# Substitutions in a minibinder against the disaggregatase related repeat of Longilinea arvoryzae

Target, the disaggregatase related repeat: MIDIRPDFNGEMRGLLRFDLSAIPAGATILSAHLYLTPTDANNGQVNMIYRLTSNWYEETATWNEPWGVPGGDYDPASLYGDFDAGSTGCVTRVDVTNLITGWVDGTYANYGLLITAAGPRSFARYISKDDPAHPDLAPRLDVVYIP

Starting binder: MRLVLRAEFIVFIFEDRESLREFLRRAREAGVRIEKRRRSDDRRPLPRVRLRREGGRIVASVEV

Backbone model:
Amino acid sequence: MIDIRPDFNGEMRGLLRFDLSAIPAGATILSAHLYLTPTDANNGQVNMIYRLTSNWYEETATWNEPWGVPGGDYDPASLYGDFDAGSTGCVTRVDVTNLITGWVDGTYANYGLLITAAGPRSFARYISKDDPAHPDLAPRLDVVYIP
Amino acid sequence: MRLVLRAEFIVFIFEDRESLREFLRRAREAGVRIEKRRRSDDRRPLPRVRLRREGGRIVASVEV
């Protein structure tokens, strides 16, 4: 489908990283879930979550920097979840147990994750709703582990 | 044992300025405060946005 609004031709992606240093080395990860609140329920867009493979910094990262491939260096075989941007304000739960396990056990360097196909509507709506009944709409990571 | 982490920020990267412009339009409609940072010696043409929560308000720091 060709977009009839020229101001939507480019892509937007999200970069997210959690500090896992509180989890002791050698811990067994029983489960890990990422909670997201998509902001655009009407486009049916599927969001993809991949593991980033290059380091980056929140103050400097752009579409071109520091990546070897513009848009972010990620492992395309590392799809940890795809989720429908369903009803606006609905919390989506993504099972990221294997990702968190690989970060904690040292299989992968923790460079965070890439959210692709996340159009401006998906995150803009999430951030714009300062709803007192849902004060916890920021991305959240729940990890259950055995030390 | 259970660890719960909330993102203090998220970084958006944009392929072009049109995608940023639409994001900012919608962010303003949603009441997000826009802080624009301009560095006169910086020649980075591609935009980025860092979103964070401050004092019950969402703040978007935009670099162009």

Every structure and binding effect described here is a computed prediction, not a measurement.

## P45N

Binder loop residue Pro45 has no steady target contact. Here's what P45N is predicted to do: it keeps affinity about the same. Asn45 only grazes target Glu65, probably too lightly to matter. The starting design remains the template, the best design so far.

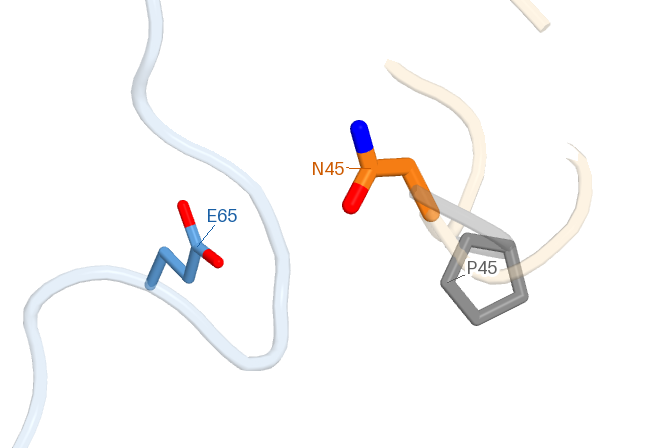
P45N beside target Glu65, with the old side chain gray, the new one orange and the target blue. Dashes in these pictures mark polar contacts in a single prediction; the text counts only contacts that most of the models share.

## A7P, P45N and V49A

Binder loop residue Ala7 touches target Phe18 and Pro139, making a backbone hydrogen bond to the latter; binder Pro45 and Val49 lack steady contacts. For this binder, the combination helps predicted binding, and all three substitutions enter the template. Pro7, having no amide hydrogen, loses that bond but keeps both neighbors, while binder Glu8 gains a backbone bond to target Arg17. Proline may set up the adjoining strand, although its effect is not isolated.

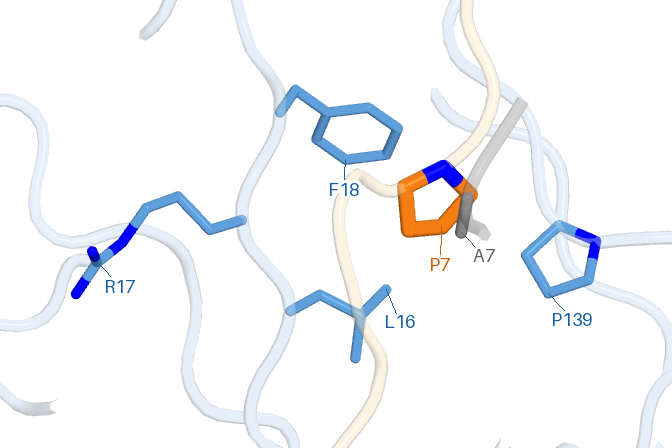
A7P with target Leu16, Arg17, Phe18 and Pro139.

## F9L

Phe9, on binder strand 2, lies against target Arg17 and Glu58. In the model, F9L renders the binder about as sticky as before, so Phe9 stays. Leu9 keeps those contacts, reaches target Trp56 and bonds to the Arg17 backbone, apparently for little net gain.

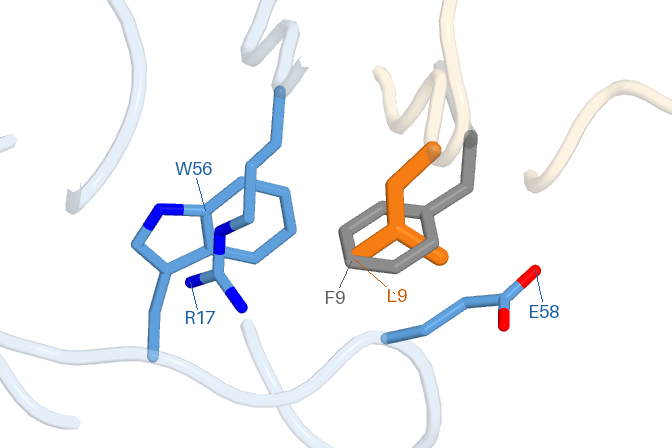
F9L with target Arg17, Trp56 and Glu58.

## L3E

Leu3, on binder strand 1, touches target Ile23 and pairs with the backbone of target Val143. Placed in the template, L3E leaves predicted binding about where it was and is not kept. Glu3 trades Ile23 for target Tyr145, and the surviving backbone pairing may explain the tolerance.

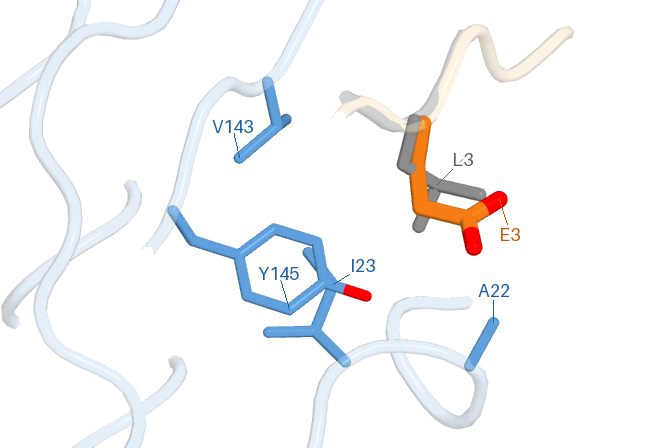
L3E with target Ile23, Val143 and Tyr145.

## I10L, S19E and R39I

In the binder, strand residue Ile10 touches target Leu16, helix residue Ser19 hydrogen-bonds to the target Glu11 backbone, and loop residue Arg39 brushes target Thr60 and Thr62. Here's what these substitutions do: they sharply lower predicted affinity, and are dropped. Leu10 keeps its contact and Ile39 has no steady one. Glu19 loses the hydrogen bond and sits against target Gly10 and the likewise acidic Glu11, a plausible cost that is not tested alone.

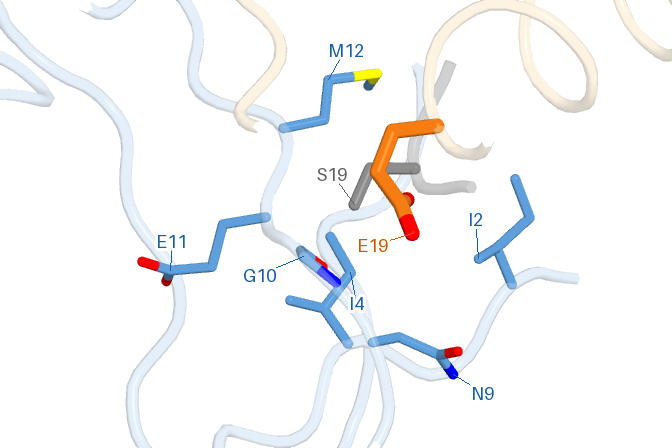
S19E with target Gly10, Glu11 and Met12.

## R2Y, L5P and E8D

Along the binder's first two strands, Arg2 forms a salt bridge with target Asp142, while Leu5 and Glu8 pair with the backbones of target Leu141 and Arg17. For this binder, the set hinders predicted binding and is discarded. Tyr2 replaces the salt bridge with a hydrogen bond, and Asp8 keeps its pairing. Pro5 touches target Leu20, Leu141 and Val143 but loses its backbone bond, so disrupted strand pairing may contribute.

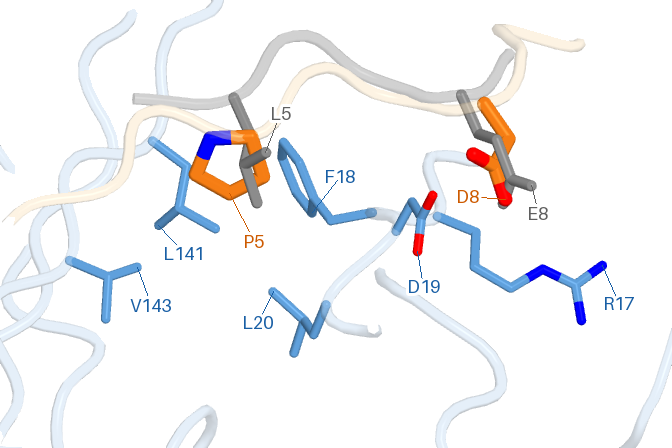
L5P and E8D with target Arg17, Asp19, Leu20 and Leu141.

## F14Y

Phe14, at the end of binder strand 2, rests on target Met12. In the model, F14Y renders the binder far less sticky, and Phe14 stays. Tyr14 still touches Met12, so the contacts do not explain the drop. The added hydroxyl may be poorly accommodated in a snug, nonpolar space.

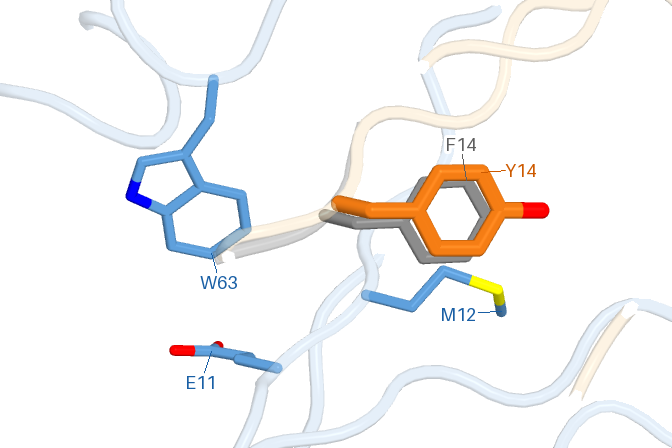
F14Y with target Glu11, Met12 and Trp63.

## F9Y

This variant adds a hydroxyl to binder Phe9, next to target Arg17 and Glu58. Placed in the template, F9Y barely shifts predicted binding and is not adopted. Tyr9 keeps Glu58 but loses Arg17, while binder Arg50 gains a salt bridge to Glu58; these changes may offset each other.

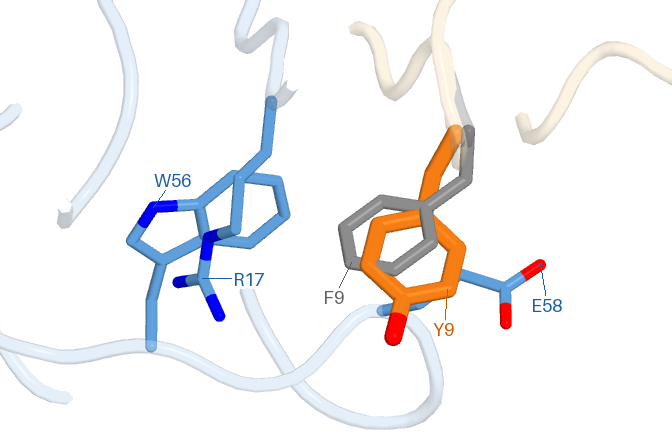
F9Y with target Arg17, Trp56 and Glu58.

## F12S, R48Q and R50W

Binder Phe12, on strand 2, covers target Met12, Gly14 and Tyr126. On binder strand 4, Arg48 hydrogen-bonds to the backbone of target Glu58, Glu59 and Ala61, and Arg50 touches Glu58. Here's what the trio does: it lowers predicted affinity, so the template stands. Ser12 and Trp50 make only glancing contacts, and Gln48 bonds only to Ala61. Lost aromatic packing and lost positive charge beside an acidic loop could both contribute.

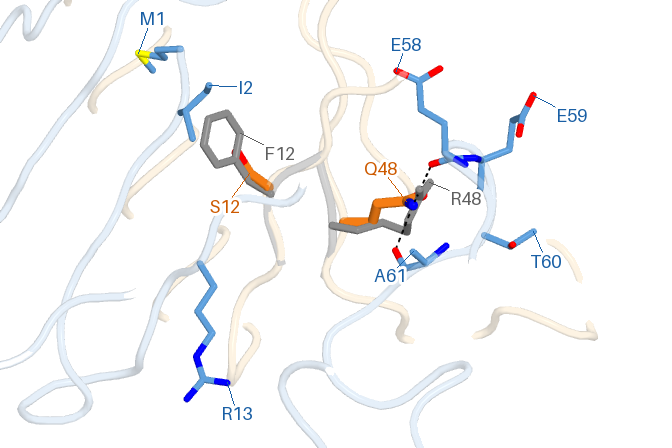
R48Q and F12S with target Arg13, Glu58, Glu59 and Ala61.

## F9V

Valine replaces binder Phe9, whose ring meets target Arg17 and Glu58. For this binder, F9V helps predicted binding and joins the template. Val9 adds contact with target Trp56 and a backbone bond to Arg17, and binder Arg50 forms salt bridges with target Glu58 and Glu59. Leucine makes the same direct contacts without benefit, so valine's advantage may lie in its β-branched shape, which suits a strand.

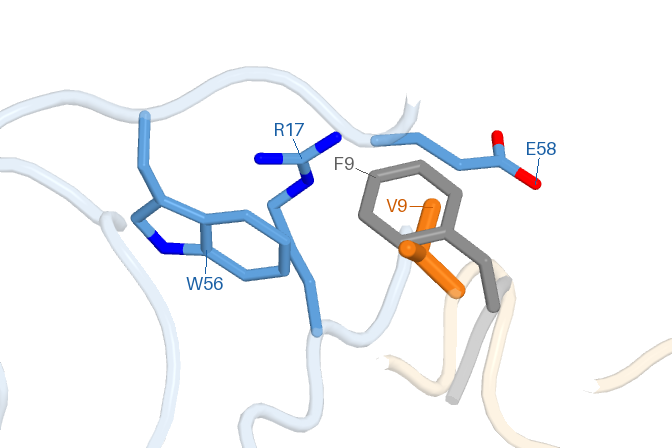
F9V with target Arg17, Trp56 and Glu58.

## L51Y

Leu51, on binder strand 4, lightly touches target Ile127. In the model, L51Y renders the binder less sticky and is rejected. Tyr51 lies against target Ser128 instead; the larger, more polar side chain may fit this spot less well.

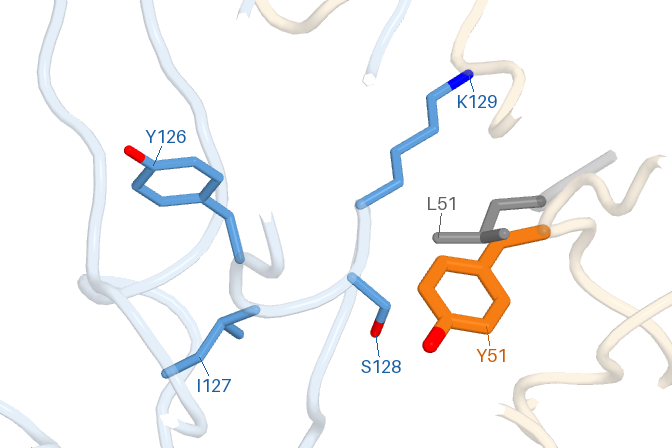
L51Y with target Ile127 and Ser128.

## R26D

Binder helix residue Arg26 contacts target Phe123 and Arg125. Placed in the template, R26D leaves predicted binding roughly unchanged, and Arg26 stays. Asp26 turns to target Pro120 and Arg121, forming a salt bridge with the latter. One set of contacts seems to substitute for the other.

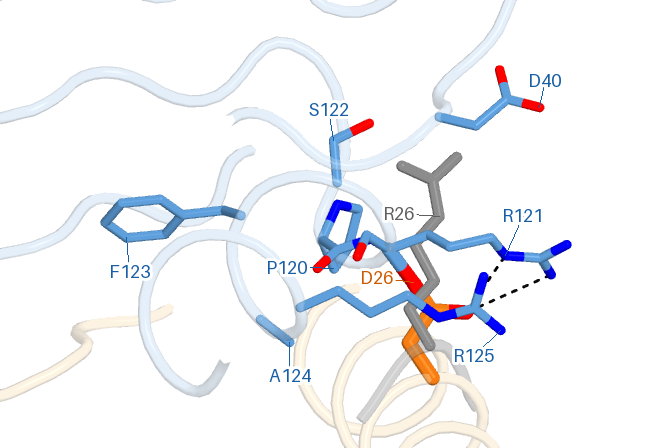
R26D with target Pro120, Arg121, Phe123 and Arg125.

## F14I

This substitution removes the aromatic ring that binder Phe14 sets against target Met12. Here's what F14I does: it greatly lowers predicted affinity, and is dropped. Ile14 still reaches Met12, though binder Arg50 loses its salt bridge to target Glu59. With tyrosine also costly, the position appears to need phenylalanine's particular shape and nonpolar character.

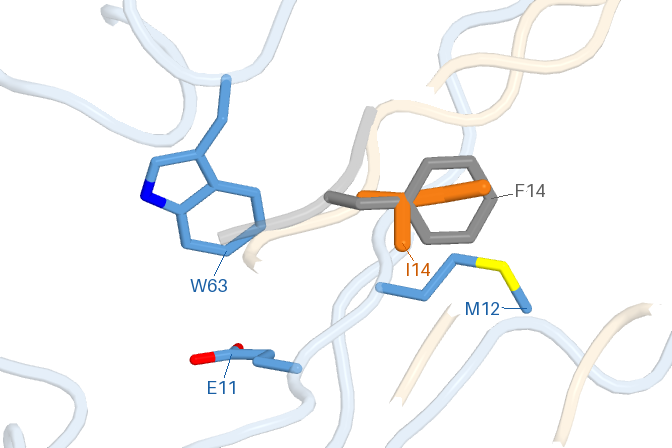
F14I with target Glu11, Met12 and Trp63.

## E63D

Glu63, on binder strand 5, only skims target Glu59. For this binder, E63D helps predicted binding and is carried forward. Asp63 makes the same marginal contact, so the contacts offer no explanation. A shorter acid might ease repulsion from the target's acidic loop.

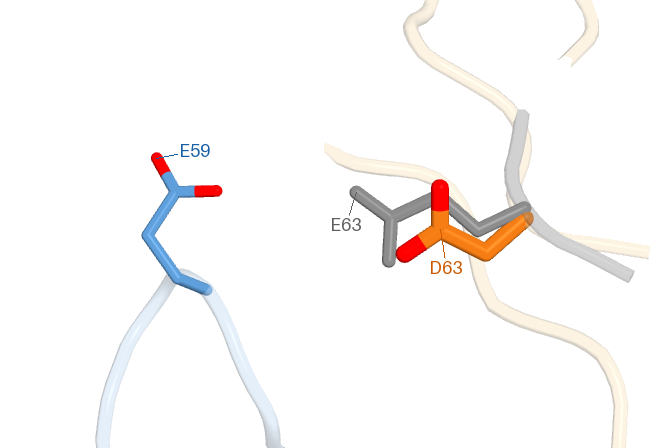
E63D with target Glu59.

## V4E, S19V and P47Y

Binder Val4, on strand 1, touches target Arg140; binder Ser19 bonds to the target Glu11 backbone; and binder loop residue Pro47 has no steady contact. In the model, this variant is less sticky, and the template stands. Glu4 gains a salt bridge to Arg140 but approaches target Asp142, which loses its bridge to binder Arg2. Val19 trades its hydrogen bond for wider packing, and Tyr47 finds no partner. Any of the three could be responsible.

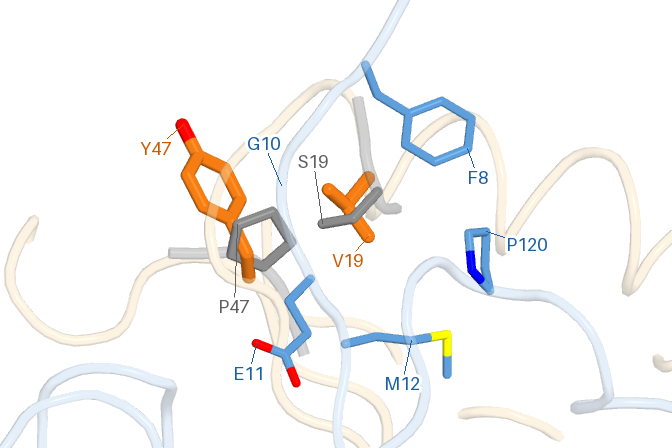
S19V and P47Y with target Phe8, Gly10, Glu11 and Met12.

## D16N

Binder loop residue Asp16 hydrogen-bonds to the backbone of target Gly10. Placed in the template, D16N leaves predicted binding about where it was and is not kept. Asn16 merely brushes target Asn9 and Gly10, and binder Arg44 loses its backbone bond to target Asn64. Neither bond seems essential.

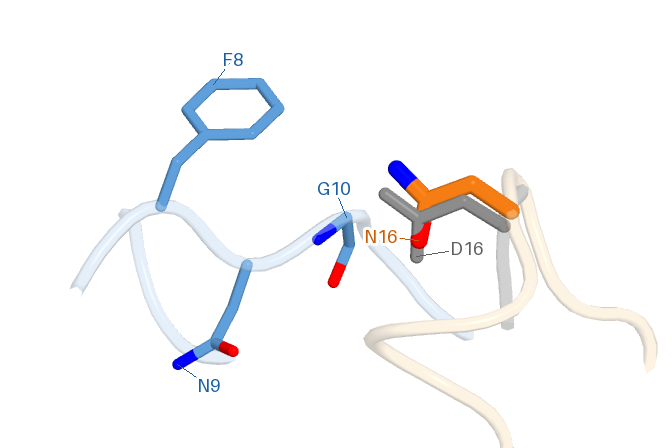
D16N with target Phe8, Asn9 and Gly10.

## E8T, R44G and R48L

Binder Glu8 pairs with target Arg17, binder loop residue Arg44 bonds to target Asn64, and binder Arg48 grips the backbone of target Glu58, Glu59 and Ala61. Here's what these substitutions do: they steeply lower predicted affinity, and are discarded. Thr8 preserves the pairing, but Gly44 and Leu48 lose their hydrogen bonds, and Glu59 loses its salt bridges to binder Arg37 and Arg50. Both variants lacking Arg48 fare worse, which suggests that it matters, though neither isolates it.

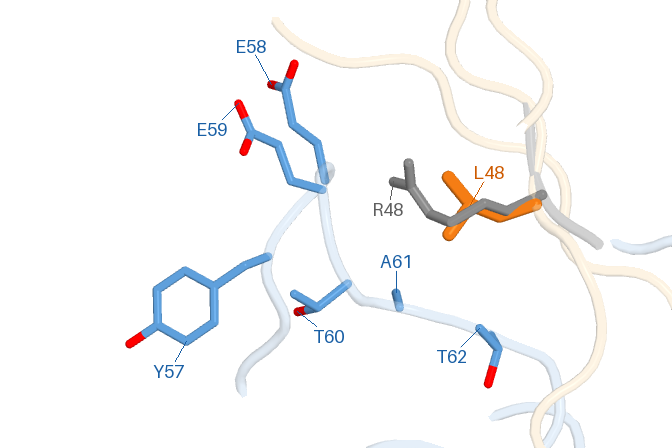
R48L with the target loop from Tyr57 to Thr62.

## P47Y

Binder Pro47, which has no steady target contact, now changes alone. For this binder, P47Y hinders predicted binding, so Pro47 stays. Tyr47 gains no contact, and the bond from binder Arg44 to target Asn64 disappears. D16N loses that bond harmlessly, so a likelier cause is that proline helps shape the binder loop. This may also account for some of the decline with V4E, S19V and P47Y.

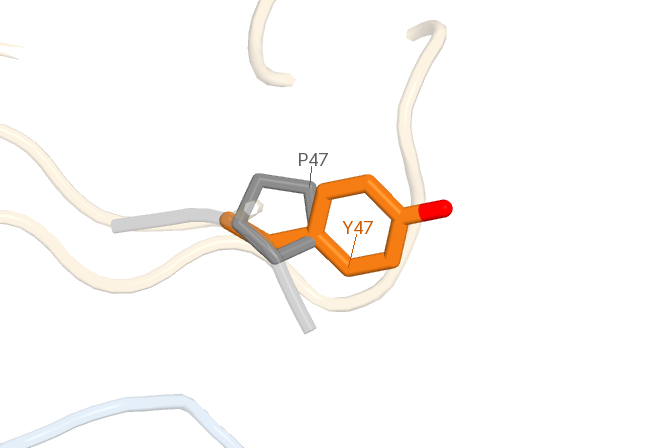
P47Y, with no target residue close enough to draw.

## R6E

Binder loop residue Arg6 grazes target Phe18, Ala138 and Pro139. In the model, R6E renders the binder about equally sticky and is not adopted. Glu6 stays loosely near Phe18 and Pro139, suggesting that charge matters little here.

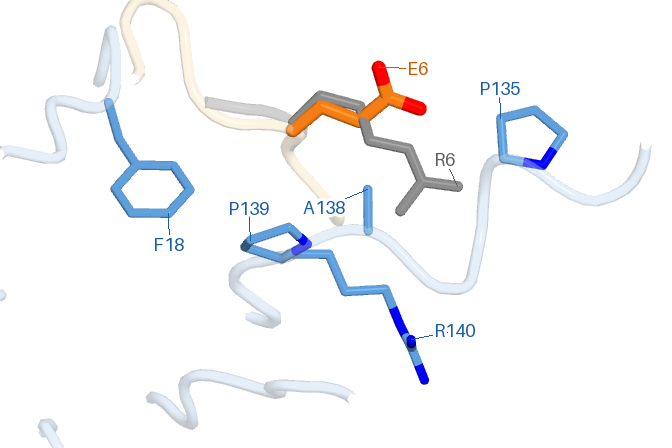
R6E with target Phe18, Ala138 and Pro139.

## A7P, F9V, P45N, V49A and E63D together

The best design overall carries these five substitutions. Its predicted binding is far better than the starting binder's, and its interface is modelled with confidence.

Final binder: MRLVLRPEVIVFIFEDRESLREFLRRAREAGVRIEKRRRSDDRRNLPRARLRREGGRIVASVDV

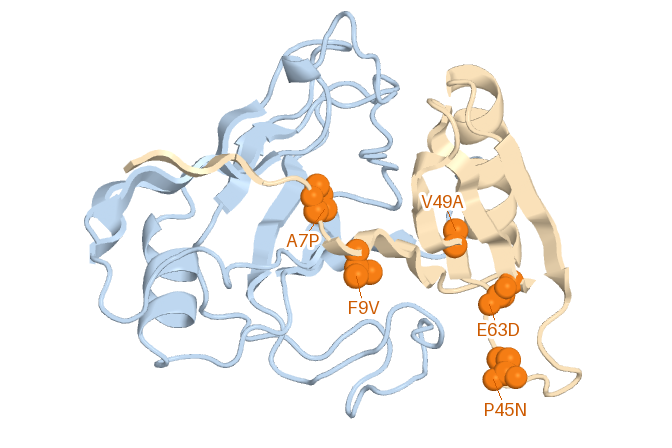
The final complex, with the target pale blue, the binder pale orange and the substituted side chains as orange spheres.

The predictions favor a binder that pairs backbones with the target: binder Met1, Leu3 and Leu5 with target Tyr145, Val143 and Leu141, and binder Glu8, Val9, Val11 and Ile13 with target Arg17, Leu15 and Arg13. Binder strand 2 also supplies nonpolar side chains. Valine is the best residue tried at position 9, beside target Trp56, and phenylalanine is strongly preferred at 14, against target Met12. Binder Phe12 probably contributes too, and leucine beats tyrosine at 51, near target Ile127.

Around the target's acidic Glu58 and Glu59, the favored design keeps binder Arg37, Arg48 and Arg50 and takes the shorter acid at 63. Binder positions 3, 6, 16, 26 and 45 tolerate the substitutions tried. The predictions argue most directly against tyrosine or isoleucine at 14 and tyrosine at 47 or 51. On the weaker evidence of combined substitutions, they also disfavor proline within strand 1 and the loss of the hydrogen-bonding side chains of binder Ser19 and Arg48.